# Designing a minibinder against a ribonuclease P protein

The surface covered by this binder combines a hydrophobic patch, formed by a helix and neighbouring strands, with a border rich in lysine. It belongs to the ribonuclease P protein component of Sporocytophaga, and the sequence used may represent one domain.

Target sequence: MKATLPSEERLKSIKFIEELFKRGSSYFLHPFKIVYLADKKDNRVPPKILVSVPKKSFKRAVDRNLLKRRIKEAYRKNKSGIFSSPDIVMPSHLAIIYIGKDKLDFDTIEKKLILILNRLKST

Starting binder, a helical protein of 90 residues: QTYLSIALRYVKDVLDYLDDPEKVERNLYPIPILVELAEDEGEEGREEEREILSRIIEALKERLRESKSEREKEVLRRLIEIFEDALAHV

Predicted starting complex, target first:
Amino acid sequence: MKATLPSEERLKSIKFIEELFKRGSSYFLHPFKIVYLADKKDNRVPPKILVSVPKKSFKRAVDRNLLKRRIKEAYRKNKSGIFSSPDIVMPSHLAIIYIGKDKLDFDTIEKKLILILNRLKST
Amino acid sequence: QTYLSIALRYVKDVLDYLDDPEKVERNLYPIPILVELAEDEGEEGREEEREILSRIIEALKERLRESKSEREKEVLRRLIEIFEDALAHV
């Protein structure tokens, strides 16, 4: 898995976004909530992801874009290490939702993102 | 089919299942995310997006004025807030 986030790894399909919200499994670890589908057709295909920072929590677009960039960078850097584990069931679709109220720095975002994504390893 | 059109289907489902608090929350949850995606993906131009959001807000406010149900009114206020927050940042 490459350390990039190319367009084919971005979740844009309305159909699968609806499936994600209707039947996705969720997990919560502040400042994140993740929602995912574990429909595994091919474990070599990386997940399609979306990253959301709610407007209700952050009224300024510059703040939301800053947080989105930090989350995407943290994901890009760490996805290979996380998803290469033999214990993991790789999600087909994944939403990463920032539910925190503070603009956390990159190091905190990275640490917390690694922690919540590692919970995909357990059954 | 656009992100805003799907958000409106969730609005309809919220209003159709007012008596089921779990379904209300389940159908409300995706709406702000879909509205965010509409903005981020440049689904329409900024001016057209503002017009669409304004029309949605106006329709929800009209329904709020005509409503006789306090449960419906409370949900409509939450829906209006979602779309007003979106409009303020377009």
């Amino acid at each position: 898995m490459k350390a990039t986030l190319p367009s084919e790894e971005r979740l844009k399909s309305i159909k699968f976004i609806e499936e994600l919200f209707k039947r996705g499994s969720s997990y919560f670890l502040h400042p994140f909530k993740i929602v995912y589908l574990a429909d595994k057709k091919d474990n070599r295909v990386p997940p399609k992801i979306l990253v959301s920072v709610p407007k209700k929590s952050f009224k300024r677009a510059v703040d939301r874009n800053l947080l989105k960039r930090r989350i995407k960078e943290a994901y890009r850097k760490n996805k290979s290490g996380i998803f290469s584990s033999p214990d993991i069931v790789m999600p087909s679709h994944l939403a990463i939702i920032y539910i925190g109220k503070d603009k956390l720095d990159f190091d905190t975002i990275e640490k917390k993102l690694i922690l919540i994504l590692n919970r995909l390893k357990s059954t | 089919q656009t992100y805003l059109s799907i958000a409106l289907r969730y609005v309809k489902d919220v209003l159709d299942y007012l008596d089921d608090p779990e379904k209300v929350e389940r159908n409300l949850y995706p709406i702000p995310i879909l509205v965010e995606l509409a903005e981020d993906e440049g689904e329409e131009g900024r001016e057209e997006e503002r017009e669409i959001l304004s029309r949605i807000i106006e329709a929800l406010k009209e329904r709020l004025r005509e409503s006789k149900s306090e449960r419906e009114k409370e949900v409509l206020r939450r829906l209006i807030e979602i779309f007003e927050d979106a409009l303020a940042h377009v």

All structures and binding outcomes described here were computed, not measured at the bench.

In the starting model, binder helix 1 lay against target Ile14 and Glu18. Helix 2 covered target Phe21 and Ile97, while acidic binder residues paired with target Lys12, Lys55, Lys59 and Lys68. Every substitution below was made in the binder, and each variant was built from and compared with the current lead, the best design up to that point.

## 1. p.Pro32Leu

With p.Pro32Leu, predicted binding was weaker. Binder Pro32, in helix 2, had no stable contact with the target. The variant could not be placed reliably, so contacts could not explain the loss. The starting design was retained.

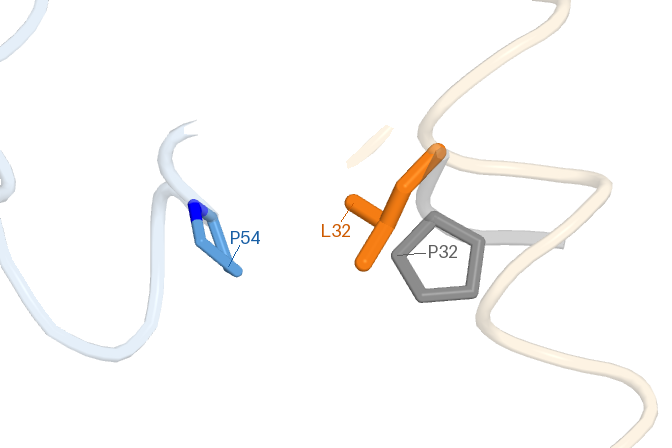
The p.Pro32Leu site beside target Pro54, with the old side chain in gray, the new one in orange and the target in blue. Dashes in these pictures mark polar contacts in a single prediction; the text follows the consensus of the predictions, so the two can differ.

## 2. p.Leu37Phe/p.Ala86Gln

The modelled interaction got weaker with p.Leu37Phe/p.Ala86Gln, and the pair was dropped. In helix 2, binder Leu37 had grazed target Ile17 and Leu50, whereas phenylalanine rested against Leu50 and Ser52. Binder position 86, in helix 4, stayed marginal to target Lys55. Binder Glu41 lost its salt bridge to target Lys12, perhaps a cost of accommodating the ring.

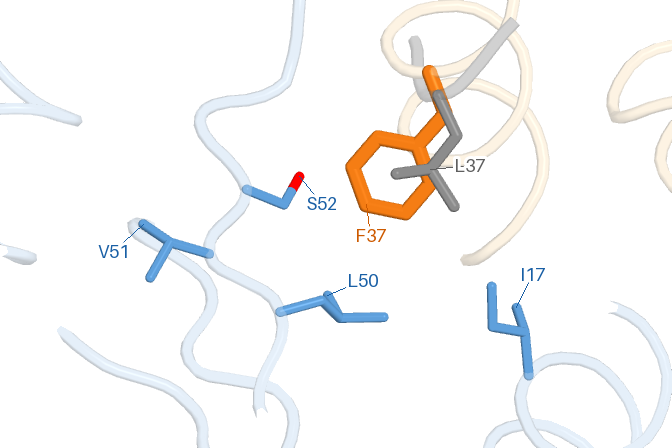
The p.Leu37Phe site with target Ile17, Leu50, Val51 and Ser52.

## 3. p.His89Ala/p.Val90Glu

Predicted binding was stronger with p.His89Ala/p.Val90Glu, which became the current lead. In the binder's C-terminal loop, Ala89 kept the contact with target Lys55 but gave up histidine's hydrogen bond to the target Lys59 backbone. Binder Glu90, replacing an unengaged valine, bonded to that backbone through its own. A more acidic tail plausibly suited this basic region, though the two effects were not separated.

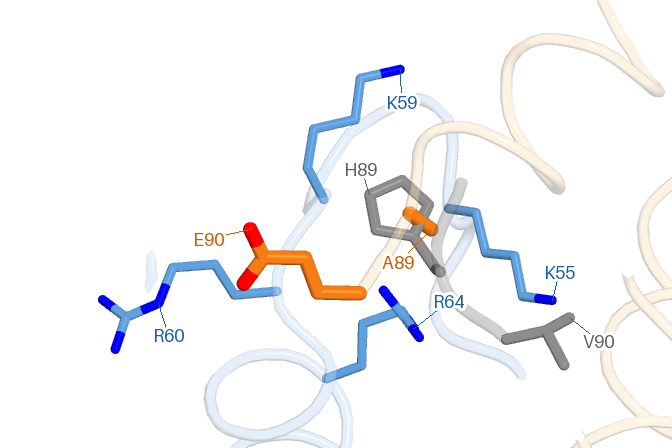
The p.His89Ala/p.Val90Glu sites with target Lys55, Lys59, Arg60 and Arg64.

## 4. p.Gln1Tyr/p.Tyr3His

The pair p.Gln1Tyr/p.Tyr3His made predicted binding much weaker and was discarded. Binder Tyr3, in helix 1, had hydrogen-bonded to the target Lys12 backbone and covered target Ile14 and Ile17. The shorter histidine only brushed Lys12 and Ile17. The binder's new N-terminal tyrosine found no lasting partner and apparently offered no compensation.

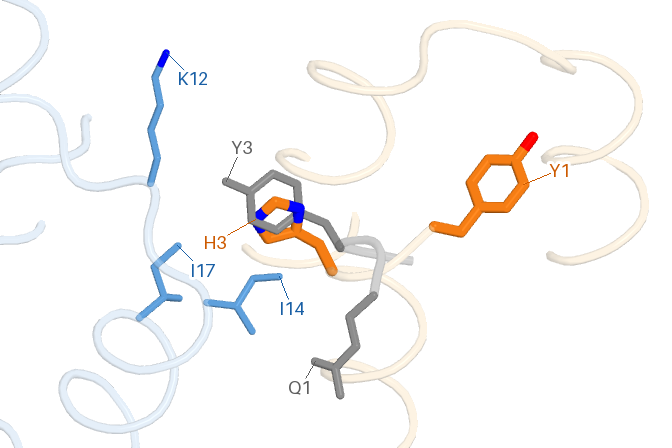
The p.Gln1Tyr/p.Tyr3His sites with target Lys12, Ile14 and Ile17.

## 5. p.Leu79Lys

After p.Leu79Lys, the modelled interaction got much weaker, and the current lead stood. Neither side chain at this helix 4 position engaged the target steadily. Although some contacts formed elsewhere, binder Tyr3 lost its hydrogen bond, and binder Glu39 and Glu41 lost salt bridges. A charge replacing leucine may have disturbed the binder's own packing.

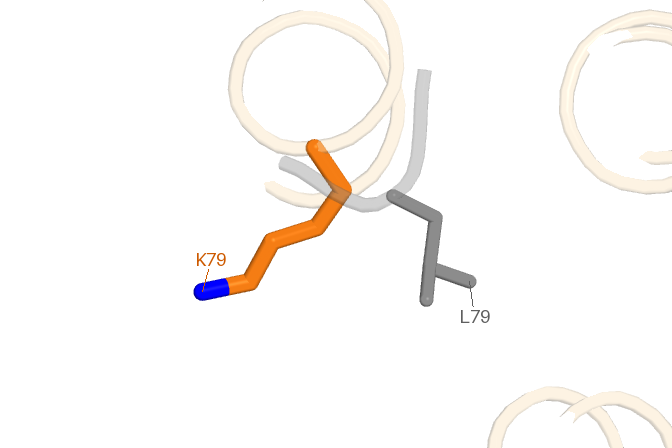
The p.Leu79Lys site, with the old binder superimposed on the new pose and no target residue near enough to draw.

## 6. p.Ala89Asp

Predicted binding was essentially unchanged by p.Ala89Asp, which was not kept. In the binder's tail, alanine had rested against target Lys55, and aspartate formed salt bridges with target Lys55 and Arg64. Exposed ion pairs often barely repay the cost of displacing water, which may have been the case here.

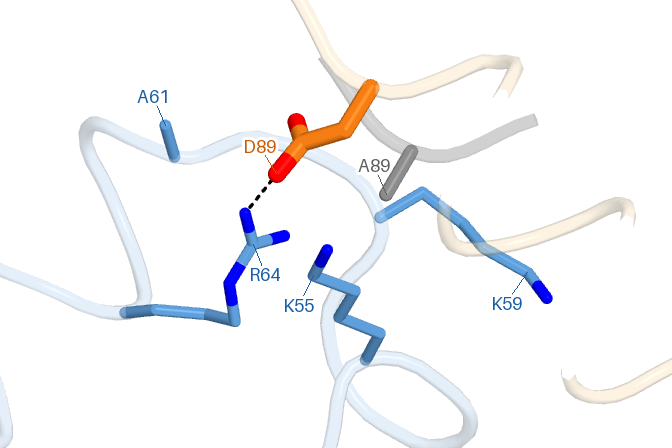
The p.Ala89Asp site with target Lys55, Lys59, Ala61 and Arg64.

## 7. p.Tyr10Phe

With p.Tyr10Phe, the modelled interaction got stronger, and the substitution was carried forward. Binder Tyr10, in helix 1, had only skimmed target Glu18. Phenylalanine settled against target Phe21 and Lys22, suggesting that the ring fitted this nonpolar surface better without its hydroxyl. Elsewhere, binder Arg26 and Glu90 gained hydrogen bonds to the target backbone at Gly24 and Ala61, while binder Glu36 released target Ser52 and Val53.

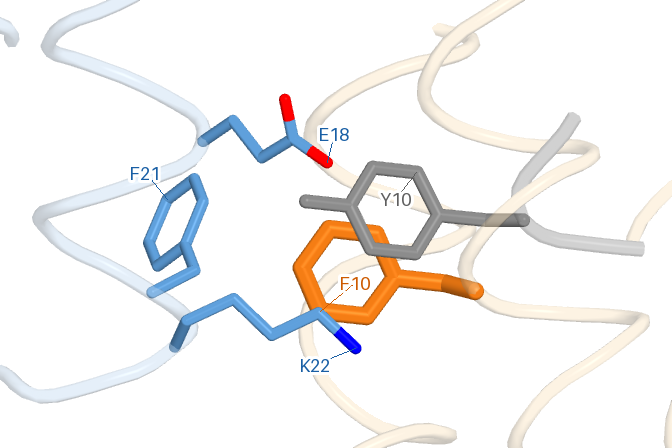
The p.Tyr10Phe site with target Glu18, Phe21 and Lys22.

## 8. p.Tyr29Lys/p.Glu90Asp

Predicted binding was far weaker for p.Tyr29Lys/p.Glu90Asp, so neither was kept. Binder Tyr29, in helix 2, had lain against target Phe21 and Lys33, and lysine held neither. Binder Asp90 still bonded to target Ala61 and Arg64 and added a salt bridge to Lys55. The missing ring was therefore the likelier cause, although it was not tested alone.

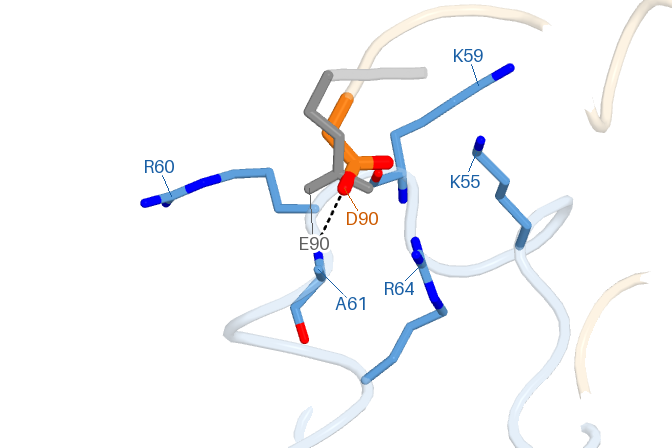
The p.Glu90Asp site with target Lys55, Lys59, Arg60, Ala61 and Arg64.

## 9. p.Pro32Leu

Applied to the updated lead, p.Pro32Leu made predicted binding much weaker and was set aside. Neither residue contacted the target consistently, but binder Tyr29 came away from target Phe21. New polar bonds from binder Glu36 and Glu90 did not rescue the variant. Proline restricts the backbone and may have shaped helix 2 so that its neighbours met the target.

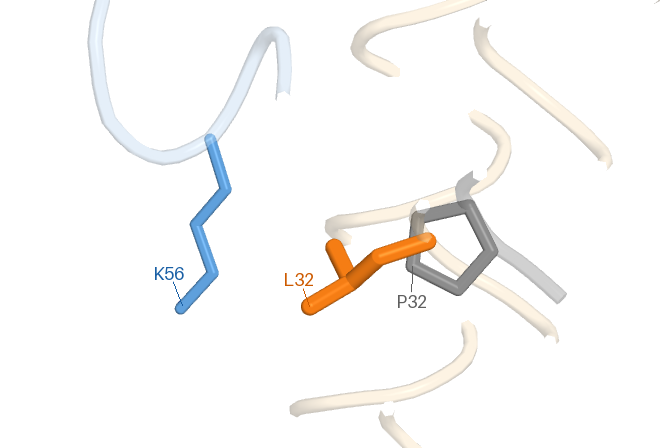
The p.Pro32Leu site with target Lys56.

## 10. p.Ile33Val/p.Leu37Lys

The modelled interaction stayed about the same with p.Ile33Val/p.Leu37Lys, leaving the current lead in place. In helix 2, binder Val33 preserved isoleucine's contacts with target Phe21, Ser52 and Ile97. Binder position 37 switched from target Ile17 to Leu50, and binder Glu36 regained target Ser52 and Val53. A smaller branched hydrophobic residue seemed adequate at position 33 in this combination.

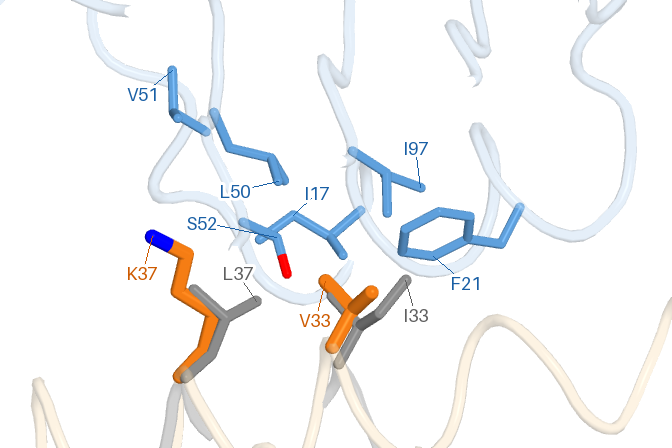
The p.Ile33Val/p.Leu37Lys sites with target Ile17, Phe21, Leu50, Ser52 and Ile97.

## 11. p.Gln1Glu/p.Ile33Lys

For p.Gln1Glu/p.Ile33Lys, predicted binding was much weaker, and the variant was dropped. Binder position 1 still only grazed target Ile14. Binder Lys33, however, left target Phe21, Ser52 and Ile97 for Leu50. The binder shifted, and its Asp40 and Asp85 lost their salt bridges. The hydrophobic patch probably could not accommodate a charge.

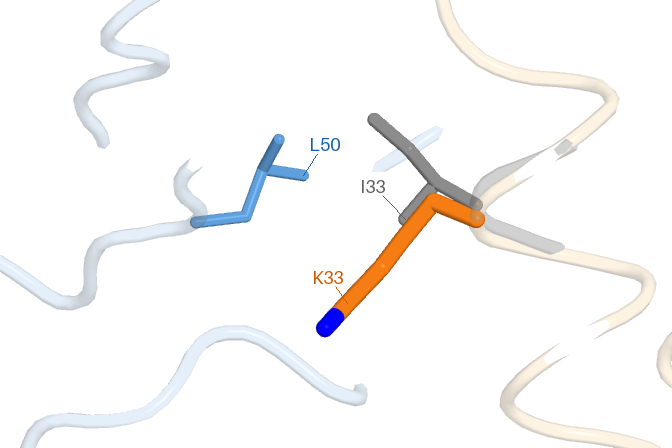
The p.Ile33Lys site with target Leu50, the old binder superimposed on the new pose.

## 12. p.Arg9Leu/p.Asp85Glu

The modelled interaction got far weaker with p.Arg9Leu/p.Asp85Glu, and the current lead remained. Leucine in binder helix 1 could not reproduce arginine's salt bridge to target Glu18. In helix 4, binder Glu85 made a backbone hydrogen bond with target Lys55 but lacked aspartate's bridge to target Lys59, despite its identical charge. Either loss could have mattered, as could binder Tyr3 leaving target Ile14.

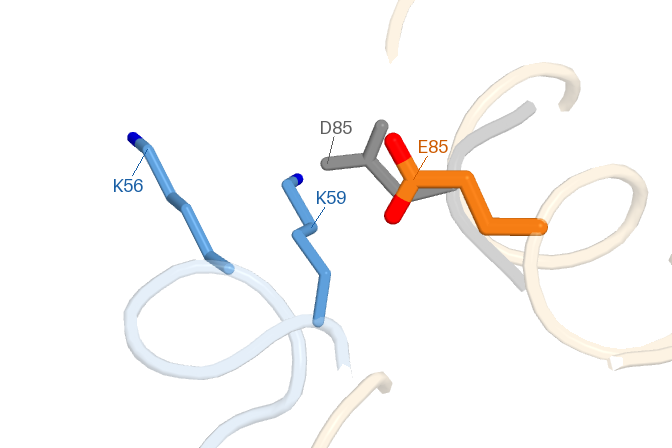
The p.Asp85Glu site with target Lys56 and Lys59.

## 13. p.Ile33His/p.Asp85Gln

The combination p.Ile33His/p.Asp85Gln gave weaker predicted binding and was not adopted. Binder His33 hydrogen-bonded to target Ser52 and touched Pro54 and Ile97, but no longer covered target Phe21. Neutral binder Gln85 lost the salt bridge to target Lys59. The new hydrogen bond apparently did not make up for these changes.

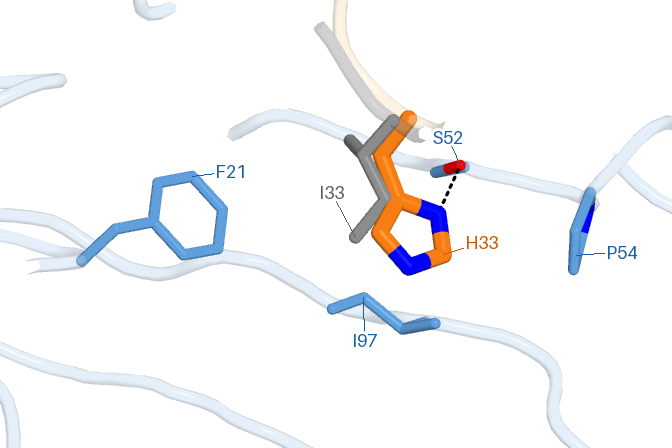
The p.Ile33His site with target Phe21, Ser52, Pro54 and Ile97.

## 14. p.Glu81Asp/p.Glu90Asp

Predicted binding held about level with p.Glu81Asp/p.Glu90Asp, so the current lead was kept. Binder position 81, in helix 4, lost only a glancing contact with target Lys56. Binder Asp90 lacked glutamate's hydrogen bond to target Ala61 but paired with target Lys55 as well as Arg64. Either acid seemed workable in the tail.

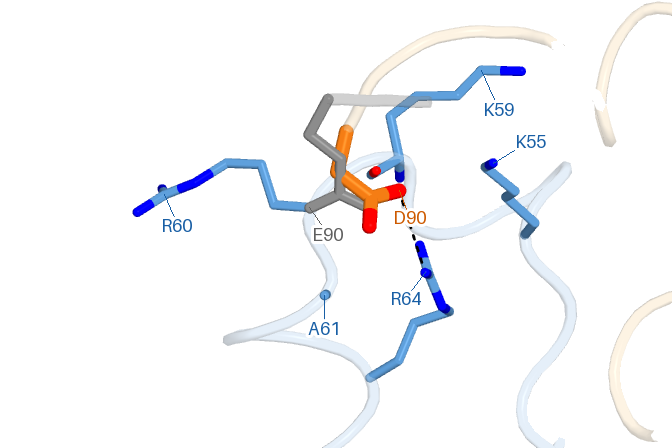
The p.Glu90Asp site with target Lys55, Lys59, Arg60, Ala61 and Arg64.

## 15. p.Thr2Ser/p.Ile6Leu

The modelled interaction got stronger with p.Thr2Ser/p.Ile6Leu, and both entered the current lead. Binder position 2, in the N-terminal loop, remained at the fringe of target Ile14. In helix 1, binder Leu6 kept target Ile14 and Glu18 and also reached Ile17. Leucine branches farther from the backbone than isoleucine and favors helices more, which may explain the gain, though serine could have contributed.

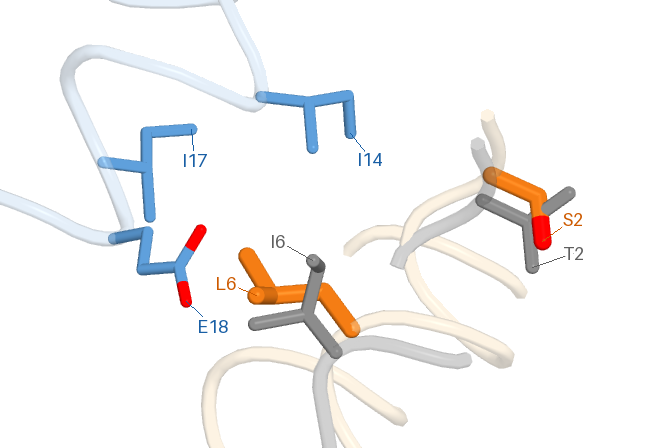
The p.Thr2Ser/p.Ile6Leu sites with target Ile14, Ile17 and Glu18.

## 16. p.Pro32Leu/p.Asp85Asn

With p.Pro32Leu/p.Asp85Asn, predicted binding was much weaker, and the pair was discarded. Binder Asn85 met target Lys59 with a hydrogen bond in place of a salt bridge. Binder Leu32 had no stable partner, and binder Tyr29 again lost target Phe21, consistent with a structural role for the proline. Binder Asp13 and Asn27 also parted from target Lys22.

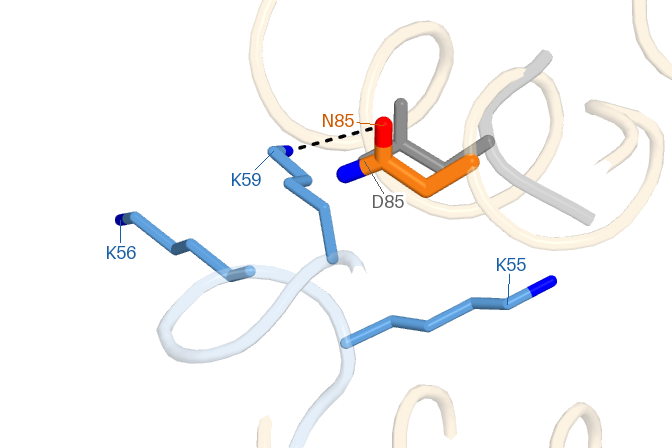
The p.Asp85Asn site with target Lys55, Lys56 and Lys59.

## 17. p.Ser2Thr/p.Leu6Phe

The substitutions p.Ser2Thr/p.Leu6Phe made the modelled interaction far weaker and were not retained. Binder Thr2 stayed peripheral, while binder Phe6 kept target Ile14 but lost Ile17 and Glu18. Since threonine had been present in earlier leads, a ring too bulky for this site was the more plausible explanation.

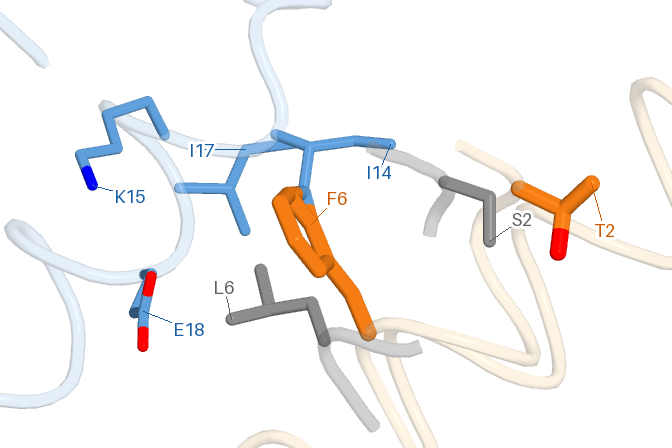
The p.Ser2Thr/p.Leu6Phe sites with target Ile14, Lys15, Ile17 and Glu18.

## 18. p.Pro30Thr/p.Glu90Val

Predicted binding was much weaker after p.Pro30Thr/p.Glu90Val, and the current lead stood. Binder Val90 lost the salt bridges to target Lys55 and Arg64 and the hydrogen bond to target Ala61. In helix 2, binder Thr30 still touched target Phe21, but binder Tyr29 no longer did, and binder Asp13 and Asn27 released target Lys22. Both a detached tail and an altered helix may have contributed.

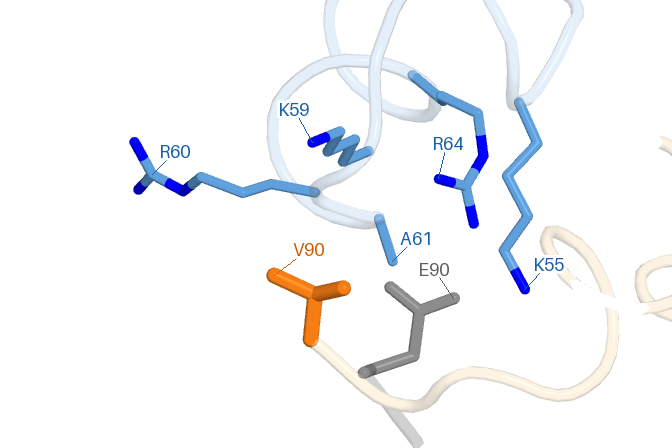
The p.Glu90Val site with target Lys55, Lys59, Arg60, Ala61 and Arg64.

## The resulting design and what the predictions favor

The best design was variant 15, carrying p.Thr2Ser/p.Ile6Leu/p.Tyr10Phe/p.His89Ala/p.Val90Glu. Its predicted binding was much stronger than that of the starting binder, and its interface was modelled with confidence.

Final sequence: QSYLSLALRFVKDVLDYLDDPEKVERNLYPIPILVELAEDEGEEGREEEREILSRIIEALKERLRESKSEREKEVLRRLIEIFEDALAAE

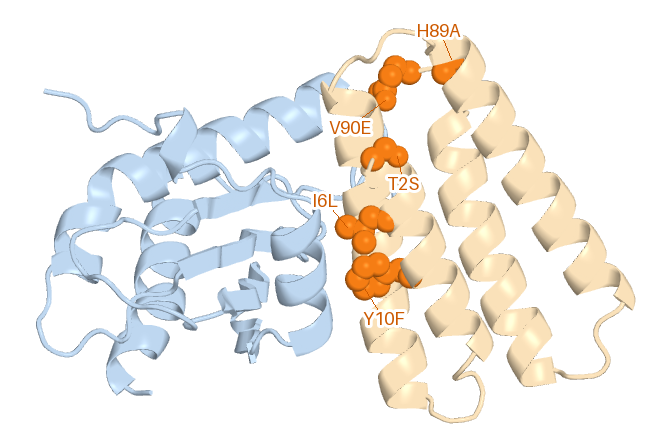
The whole final complex, with the target in pale blue, the binder in pale orange and side chains that differ from the start as orange spheres.

The predictions favored a closely fitted hydrophobic centre. On binder helix 1, this meant tyrosine at position 3 to reach the target Lys12 backbone, leucine at 6 against target Ile14 and Ile17, and phenylalanine at 10 against target Phe21 and Lys22. On helix 2, binder Tyr29, Pro30 and a branched nonpolar residue at 33 gathered around target Phe21, probably supported by binder Pro32.

Around that centre, the models favored complementary charges: binder Arg9 for target Glu18, binder Asp85 for target Lys59, and an acid at binder position 90 for target Lys55 and Arg64. Binder Asp13, Glu36, Glu39 and Asp40 also paired with target lysines but were never varied. An extra acid at binder position 89 brought no clear gain.

In the binder, the predictions argued directly against leucine at 32 and lysine at 79, although neither position contacted the target steadily. Less certainly, because the evidence came from paired substitutions, they argued against losing the tyrosines at 3 and 29, placing a bulky ring at 6, putting lysine or histidine at 33, and disrupting the salt bridges at 9, 85 and 90.